A binder for this site has to satisfy two kinds of chemistry at once. The target, a sigma factor-like helix-turn-helix DNA-binding protein from an unclassified Exiguobacterium, presents helices and loops where oily side chains lie among arginines and aspartates. Covering the oily groups is generally favorable, but taking water away from a charge is costly unless the binder supplies a polar partner.

The target sequence is: MSRLSTLITLDTQKAVKRLLNEIPKLRQMAGDGDIDATTLMLDINRVLVNAKLTERQRQVIDLRYVGGLTLADVGAALDVAPQVAHINEGRALNALVREFKRMTEDGDHSFVAHGKDVDA

The starting binder is a 126-residue nanobody: QVQLVESGGGLVQAGGSLRLSCAASGRGFFIDATGWFRQAPGKEREIVGAISLNGRSTYYADSVRGRVTISRDYAQNTVYLQMNSLKPEDTAVYYCAASLRVRPLERLRPGDYDYWGQGTQVTVSS

Structure prediction before any mutation:
């Protein structure tokens, strides 16, 4: 049960947001040695890398879903208006949806050996 | 992946102040914490302090409490260590490090940090 495509359908921004909101819990479980959570986090990281997010898009995702900040607080942290943070979130989520769809359609698997584990 | 580059080290008189910078770049996993460490000649590397990703949690070692502040500038992707009232015993190589581990900042050991900078020398003259 390591493939994201076998766990939930990730073809909308809403579905991707739901997964991203689980990241703090998954990171805690992986840190506690949970193999399934570790595998899932590897899959999520692979998607984030493959989606080729801009620096700003990645910062918004990190602060929003790992840092737990509201979009207003993300805007303040990045010294941009909340609307700019919202736009970048939407663009990041669209890129993530596209990459999840590609992985599902191609049957792409996340393996520990791919890209030399989590370091890639 | 993540590269960390420290800057701002140098020679300073006792009682003076210095601000170190840790610039991060590259792709990687979600970083949960950034820490500052120091190592004096012949001593083990020790934590100075740490800050969470969202900046709302900080930790400072007892040996520096009240004299240092860690902060973030997200736009420049940089973490700062502001040191005041410097003493000769603060002389060391200072390292920044990033941890992927989810645990309380005060419990993170050097082995829990996954990325390390090259270090910057701080020398405090008496």
């Amino acid at each position: 049960m390591s493939r994201l495509s076998t766990l939930i359908t990730l073809d909308t921004q809403k579905a991707v947001k739901r997964l991203l909101n689980e990241i703090p819990k998954l990171r805690q479980m992986a840190g506690d040695g949970d193999i399934d959570a570790t595998t899932l986090m590897l899959d999520i990281n692979r998607v984030l890398v493959n989606a080729k997010l801009t620096e700003r898009q990645r910062q918004v995702i990190d602060l929003r879903y790992v840092g737990g900040l509201t979009l207003a607080d993300v805007g303040a942290a990045l010294d941009v208006a909340p609307q700019v943070a919202h736009i970048n979130e939407g663009r990041a989520l669209n890129a993530l949806v596209r990459e999840f769809k590609r992985m599902t359609e191609d049957g792409d698997h996340s393996f520990v050996a791919h890209g030399k584990d989590v370091d890639a | 992946q993540v590269q960390l580059v420290e800057s701002g080290g140098g020679l300073v008189q006792a009682g003076g102040s210095l601000r170190l910078s840790c610039a991060a770049s590259g792709r990687g996993f979600f970083i949960d914490a950034t820490g500052w460490f120091r190592q004096a000649p012949g001593k083990e590397r020790e934590i100075v302090g740490a800050i969470s990703l969202n900046g709302r949690s900080t930790y400072y070692a007892d040996s520096v409490r009240g004299r240092v502040t860690i902060s973030r500038d997200y736009a420049q992707n940089t973490v700062y260590l502001q040191m005041n009232s410097l003493k000769p015993e603060d002389t060391a190589v200072y390292y920044c490090a990033a941890s992927l581990r989810v645990r309380p900042l005060e419990r993170l050991r050097p082995g829990d940090y996954d990325y390390w900078g090259q270090g910057t020398q701080v020398t405090v003259s008496s």

All structures and binding outcomes here are computed, not measured. Residues are numbered sequentially along each chain, not by an antibody scheme.

In the starting model, the binder's CDR1 loop sets Phe29 and Phe30 against the target and pairs Asp32 with target Arg27. CDR2 contributes Leu53, Asn54 and Arg56, CDR3 adds Leu100 and Val102, and framework Tyr74 also makes contact. Each trial modifies the best design so far, called the reference.

## Trial 1: L53W+L100I

Should we expect L53W+L100I to boost binding?

Result: No, expect a decline.

In the reference, binder Leu53 rests against target Leu63, Val66 and Gly67, while the backbone of binder Leu100 hydrogen-bonds to target Arg27. The variant cannot be placed reliably. Tryptophan may be too bulky for that spot, or branched isoleucine may disturb CDR3, but the two effects cannot be separated. The starting design stays the reference.

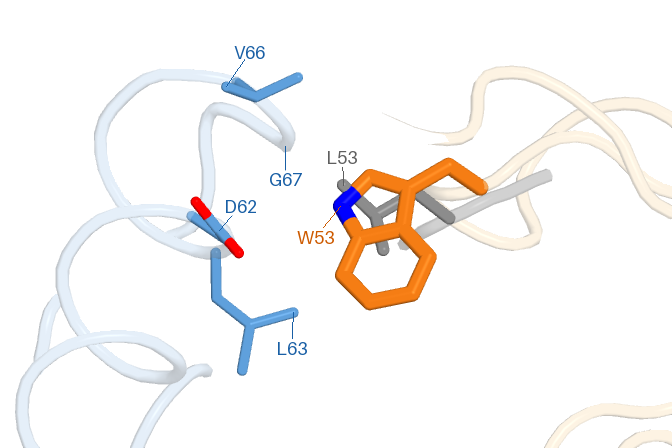
L53W is shown with the old side chain in gray, the new one in orange, and target Asp62, Leu63, Val66 and Gly67 in blue. Each close-up shows one of several predicted models, with close polar atoms joined by dashes; the description keeps to bonds found in a majority of the models.

## Trial 2: G26I

Does the G26I variant bind the target more tightly than the reference?

Result: Yes, it is predicted to bind more tightly.

Gly26, in the binder's CDR1, has no consistent target contact. Isoleucine just grazes target Arg58, and the backbone of binder Phe29 gains a hydrogen bond to that arginine. With so little direct contact, the benefit may come from replacing a flexible glycine and steadying the loop. G26I is carried forward.

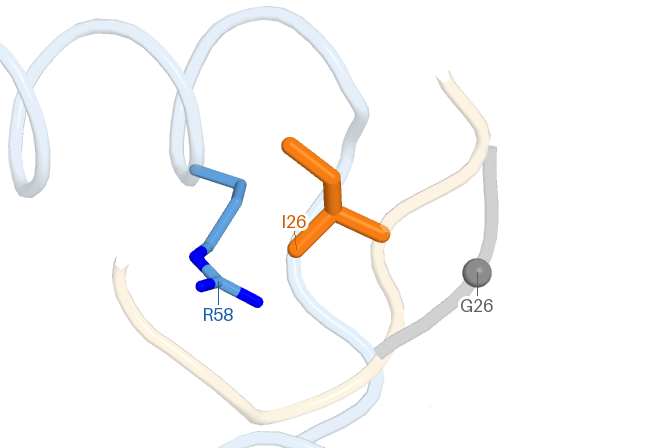
G26I is shown beside target Arg58, with the old binder laid onto the new pose.

## Trial 3: G28R+Y113F

Does G28R+Y113F retain, exceed or fall short of the reference's predicted binding?

Result: It exceeds it.

Binder Gly28 only brushes target Asn45, Leu48, Val49 and Arg58, whereas the new arginine hydrogen-bonds to Asn45. CDR1 also resettles: Ile26 leans on target Arg58, and Phe29 gains packing against target Leu48 and Arg58 while losing its Asn45 packing and its hydrogen bond to Arg58. Binder Phe30 loses contact with target Asp62.

Position 113, in CDR3, has no steady contact as either residue. That makes G28R the likelier contributor, though it is not tested alone. Both substitutions are kept.

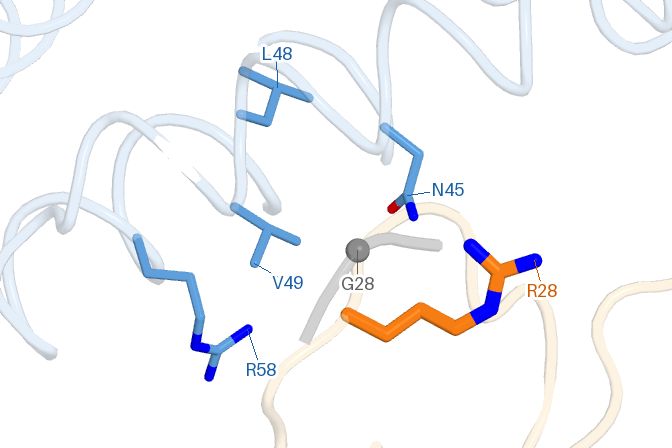
G28R is shown with target Asn45, Leu48, Val49 and Arg58.

## Trial 4: F29D+N54R

Does F29D+N54R help or hurt?

Result: It hurts predicted binding badly.

Binder Phe29 now lies against target Leu48, Arg58, Ile61 and Asp62. Binder Asn54 hydrogen-bonds to the backbone of target Gly67 and touches Leu69. No dependable pose emerges for the variant. Aspartate plausibly suits a partly oily patch beside another acid poorly, and arginine may be too long to reproduce the asparagine's bond. Neither is kept.

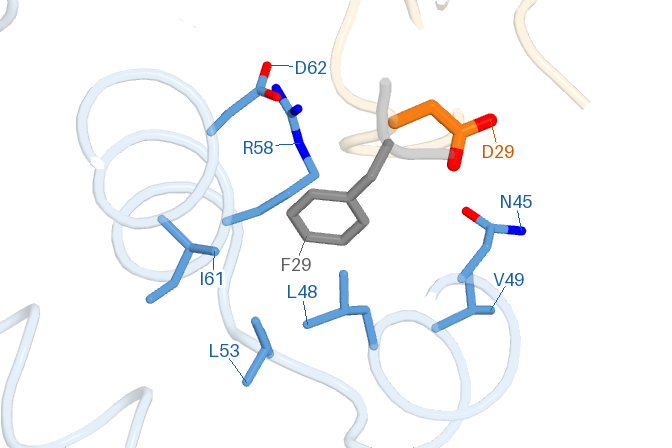
F29D is laid onto the earlier design's pose, among target residues including Leu48, Arg58, Ile61 and Asp62.

## Trial 5: D32E

Is D32E likely to boost binding?

Result: No, expect a steep decline.

Binder Asp32 forms a salt bridge with target Arg27. Glutamate keeps the charge and adds just one methylene group, yet the model no longer settles on a binding arrangement. The extra reach may be awkward in this particular version of the binder, but the contacts do not explain so large a drop. The reference is unchanged.

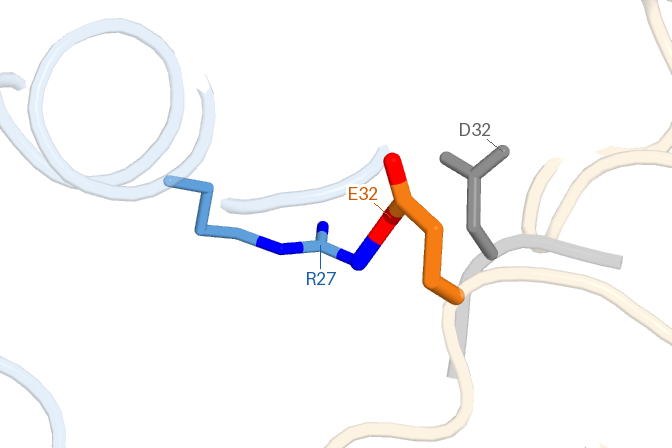
D32E is shown next to target Arg27.

## Trial 6: I26Q+L53D

Does the I26Q+L53D variant bind more tightly than the reference?

Result: No; predicted binding is far weaker.

Both substitutions make a hydrophobic side chain polar. Binder Ile26 sits against target Arg58, and binder Leu53 against target Asp62 and Val66. The variant's position is uncertain, but an aspartate at 53 would presumably repel Asp62 and cover Val66 poorly. The glutamine may add its own cost, and both are dropped.

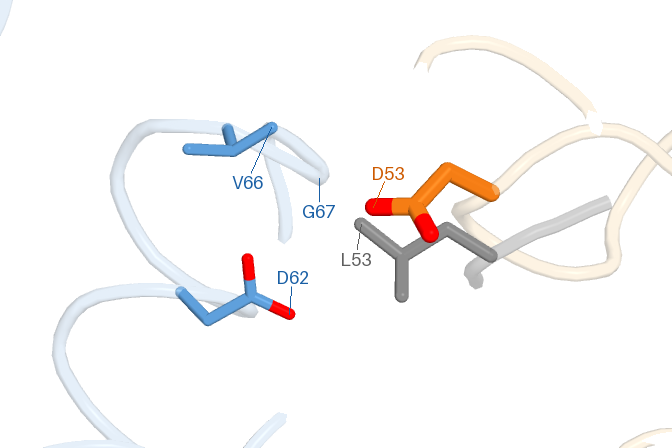
L53D is shown with target Asp62, Val66 and Gly67.

## Trial 7: L100S

Does L100S match, exceed or fall short of the reference?

Result: Its computed binding exceeds that of the reference.

Binder position 100 hydrogen-bonds to target Arg27 through its backbone, so serine keeps the bond that leucine makes. Elsewhere, binder Ile26 loses its packing against target Arg58, and binder Phe29 and Phe30 lose backbone bonds to target Asn45 and Arg27, respectively. These changes do not account for the gain. Perhaps a small polar side chain is more comfortable where leucine finds no target surface to cover. L100S joins the reference.

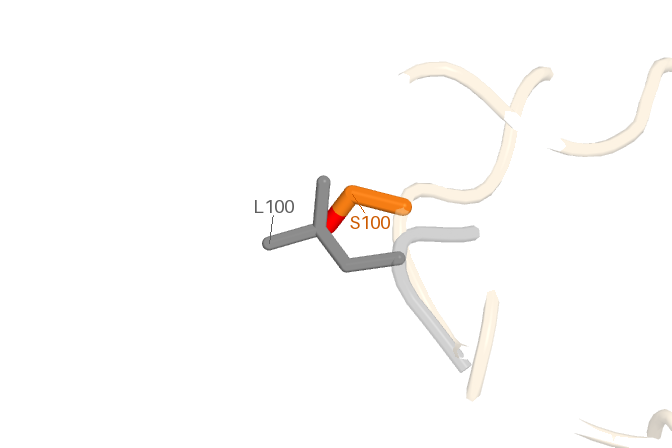
L100S is shown with no target residue close enough to be drawn.

## Trial 8: I26L+R28M

Does I26L+R28M help or hurt?

Result: It hurts, with a large predicted loss.

In the current reference, binder Ile26 and Arg28 both hydrogen-bond to target Arg58 through their backbones. Leucine and methionine could in principle do the same, but the variant has no trustworthy pose. Moving the branch point at 26 or removing the charge at 28 may alter how the loop presents its backbone. The reference stands.

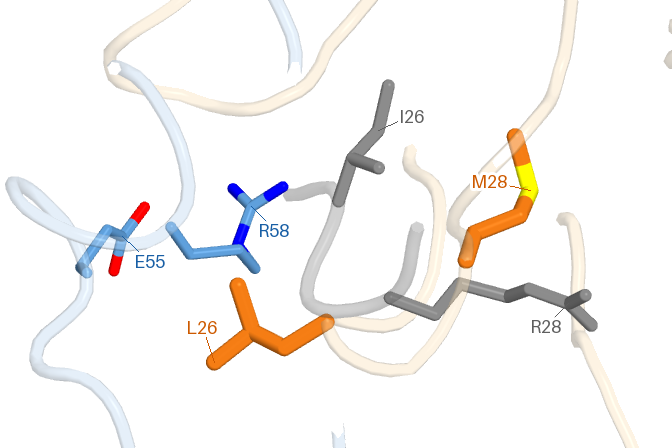
I26L+R28M is shown with target Glu55 and Arg58.

## Trial 9: N54H+R56N

Should we expect a boost from N54H+R56N?

Result: No, expect binding to fall sharply.

These CDR2 residues both touch target Leu69. Binder Asn54 also bonds to the backbone of target Gly67, and binder Arg56 forms a salt bridge with target Asp73. The model cannot place the variant with confidence. Shorter, neutral asparagine cannot replace that salt bridge, and histidine may fit poorly against the target loop, so either could be responsible. Neither is carried forward.

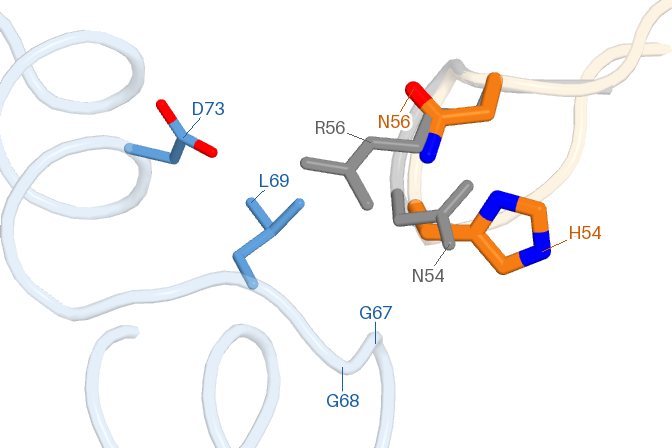
N54H+R56N is laid onto the earlier design's pose, beside target Gly67, Gly68, Leu69 and Asp73.

## Trial 10: D32Q+N54H

Does D32Q+N54H hold the target more tightly than the reference does?

Result: No; modelled binding is much weaker.

Glutamine removes the charge that binder Asp32 offers target Arg27, while histidine again replaces the asparagine that bonds to target Gly67. No reliable complex results. N54H now appears in two large losses, which casts suspicion on it, but each time its companion removes a salt bridge. Both substitutions are discarded.

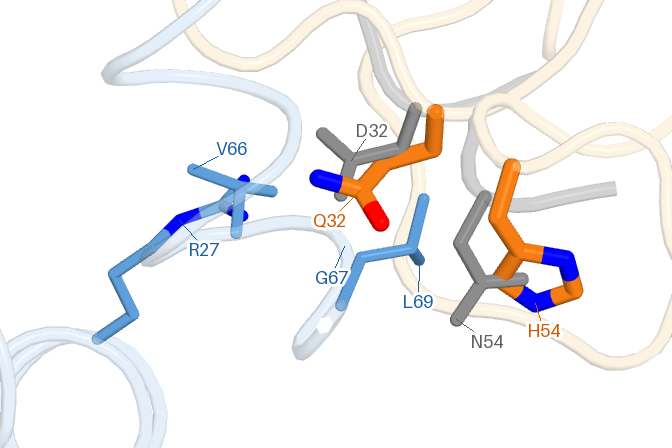
D32Q+N54H is shown with target Arg27, Val66, Gly67 and Leu69.

## Trial 11: I26L+F29N

Does I26L+F29N retain, exceed or fall short of the reference's predicted binding?

Result: It falls far short.

Binder Phe29 nestles among target Leu48, Leu53, Arg58, Ile61 and Asp62. Asparagine merely skims target Asn45 and Arg58, and leucine at 26 loses that position's backbone bond to Arg58. The binder's own Arg27 picks up a backbone bond to target Arg58, and its Phe30 reaches target Ile44, but these apparently do not compensate. Lost aromatic packing is a likely cause, though I26L may share the blame. The reference stays.

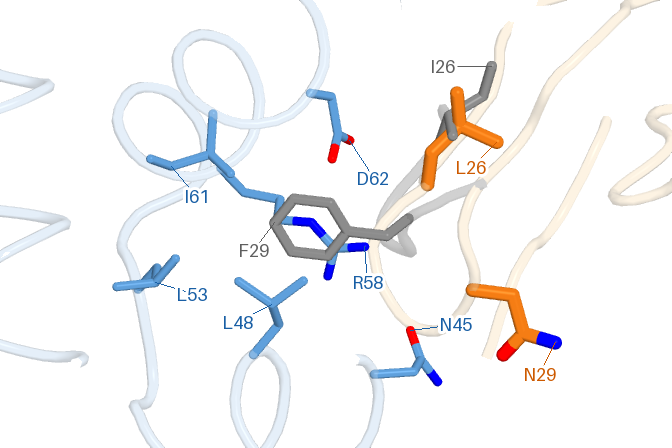
I26L+F29N is shown with target Asn45, Leu48, Leu53, Arg58, Ile61 and Asp62.

## Trial 12: F29L+N54S

Does F29L+N54S help or hurt?

Result: It is predicted to hurt severely.

Each substitution keeps the general chemistry but shrinks the side chain, and the variant finds no convincing pose. Leucine may underfill the space around target Leu48, Leu53 and Ile61, while serine may be too short to reach the backbone of target Gly67. Neither is adopted.

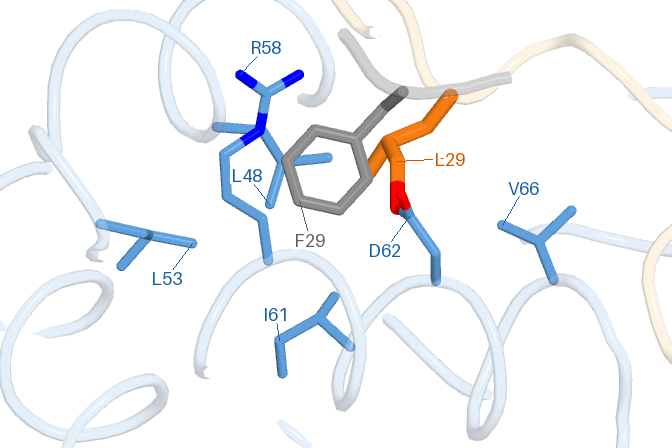
F29L is shown with target Leu48, Leu53, Arg58, Ile61, Asp62 and Val66.

## Trial 13: F30Q

Should we expect F30Q to strengthen binding?

Result: No, expect a large decline.

Binder Phe30 spans target Arg27, Met41, Asn45, Leu48 and Val66. Glutamine makes no lasting contact, and the pose shifts. Binder Phe29 leaves target Leu53 and Ile61 and meets Val66, while binder Leu53 trades target Asp62 for Gly67 and Leu69. Because this substitution comes alone, it suggests that the ring both covers hydrophobic surface and holds its neighbors in register. Phe30 stays.

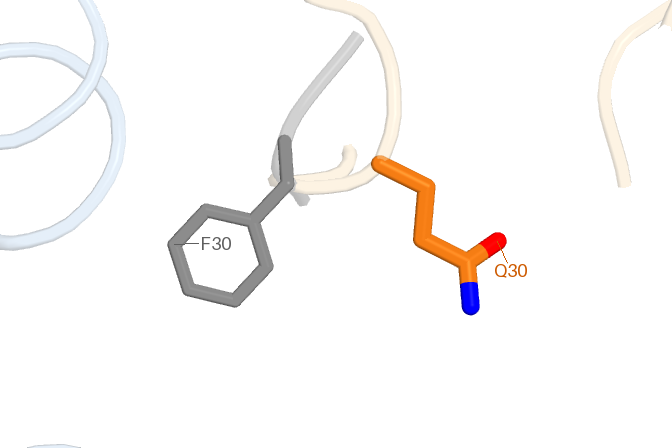
F30Q is shown with the old binder laid onto the new pose and no target residue near enough to draw.

## Trial 14: D32E+T34M

Does the D32E+T34M variant bind more tightly than the reference?

Result: Yes, tighter binding is predicted.

Binder Glu32 keeps the salt bridge to target Arg27 and also packs against it, and the backbone of binder Phe30 gains a hydrogen bond to target Asp62. Neither threonine nor methionine at CDR1 position 34 steadily touches the target.

D32E alone causes a large predicted loss in trial 5, but here the binder also carries Met34 and Ser100. Either or both may help the loops accommodate the longer acid, so no single substitution earns the credit. The pair is carried forward.

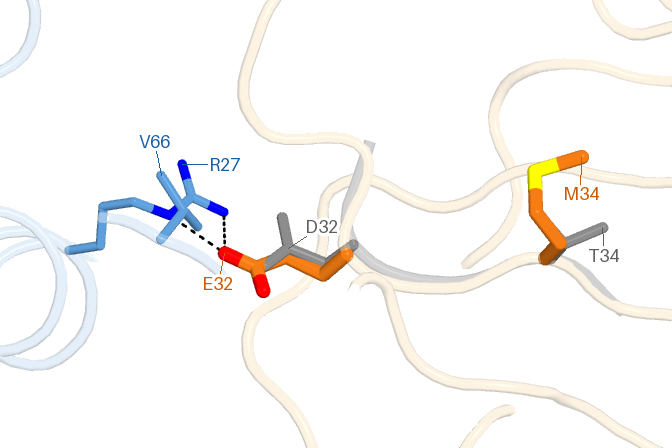
D32E+T34M is shown with target Arg27 and Val66.

## Trial 15: F29Y

Does F29Y retain, exceed or fall short of the reference's computed binding?

Result: It falls short by a wide margin.

Tyrosine adds only a hydroxyl, yet the ring loses target Leu53, Ile61 and Asp62, keeping just Leu48 and Arg58. Binder Phe30 loses its bond to target Asp62, and binder Leu53 comes away from target Asp62 and Leu63. The patch probably lacks the room or the polar partner that a buried hydroxyl needs. Phe29 is retained.

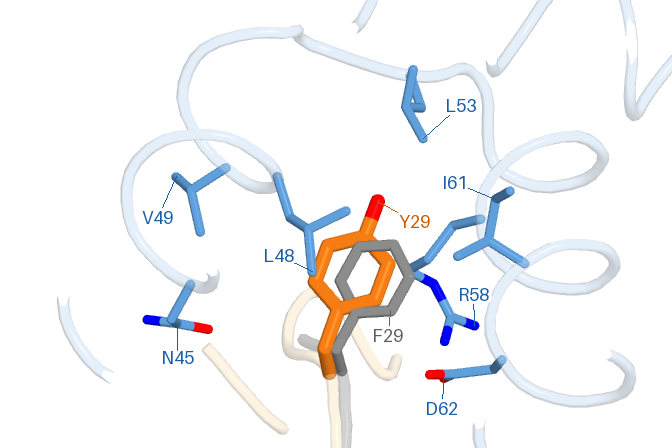
F29Y is shown among target residues including Leu48, Leu53, Arg58, Ile61 and Asp62.

## What the predictions favor

The best design comes from trial 14 and is predicted to bind far better than the start, with a confidently modelled interface. It carries G26I+G28R+D32E+T34M+L100S+Y113F.

Its sequence is: QVQLVESGGGLVQAGGSLRLSCAASIRRFFIEAMGWFRQAPGKEREIVGAISLNGRSTYYADSVRGRVTISRDYAQNTVYLQMNSLKPEDTAVYYCAASSRVRPLERLRPGDFDYWGQGTQVTVSS

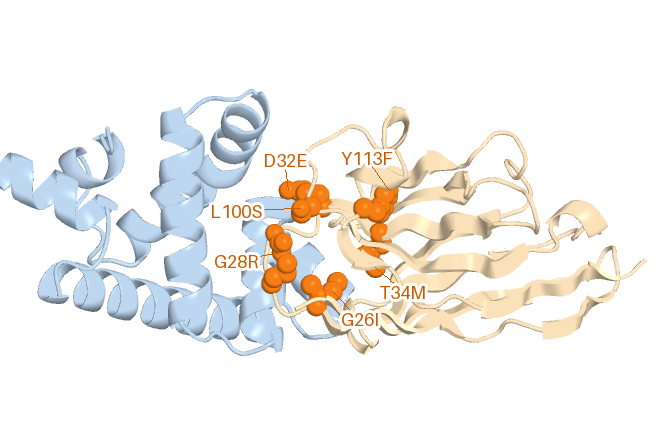
The whole final complex is shown with the target in pale blue, the binder in pale orange, and side chains that differ from the start as orange spheres.

The predictions most clearly favor two phenylalanines in the binder's CDR1. Phe29 fits among target Leu48, Leu53, Arg58, Ile61 and Asp62, while Phe30 covers target Ile23, Arg27, Met41, Asn45, Leu48 and Val66. Just before them, isoleucine and arginine replace the glycines at 26 and 28, and both offer backbone bonds to target Arg58.

Target Arg27 appears to want an acid at binder position 32, with glutamate favored only in the design that also has Met34 and Ser100. The same arginine meets binder Val102 and the backbone at 100, where serine is preferred to leucine.

In CDR2, the favored set remains hydrophobic Leu53 against target Leu63 and Val66, Asn54 for the target's Gly67 backbone, and positive Arg56 for target Asp73, although these are only ever changed in paired substitutions. The binder's framework contacts through Tyr74, Ala75 and Asn77 go untested.

The predictions argue directly against a hydroxyl on the ring at 29 or glutamine at 30. More tentatively, they disfavor smaller residues at 29, bulk or negative charge at 53, replacing Asn54, and neutralizing either salt bridge. They favor keeping the aromatic core and the charge pairs intact while tuning the loop residues around them.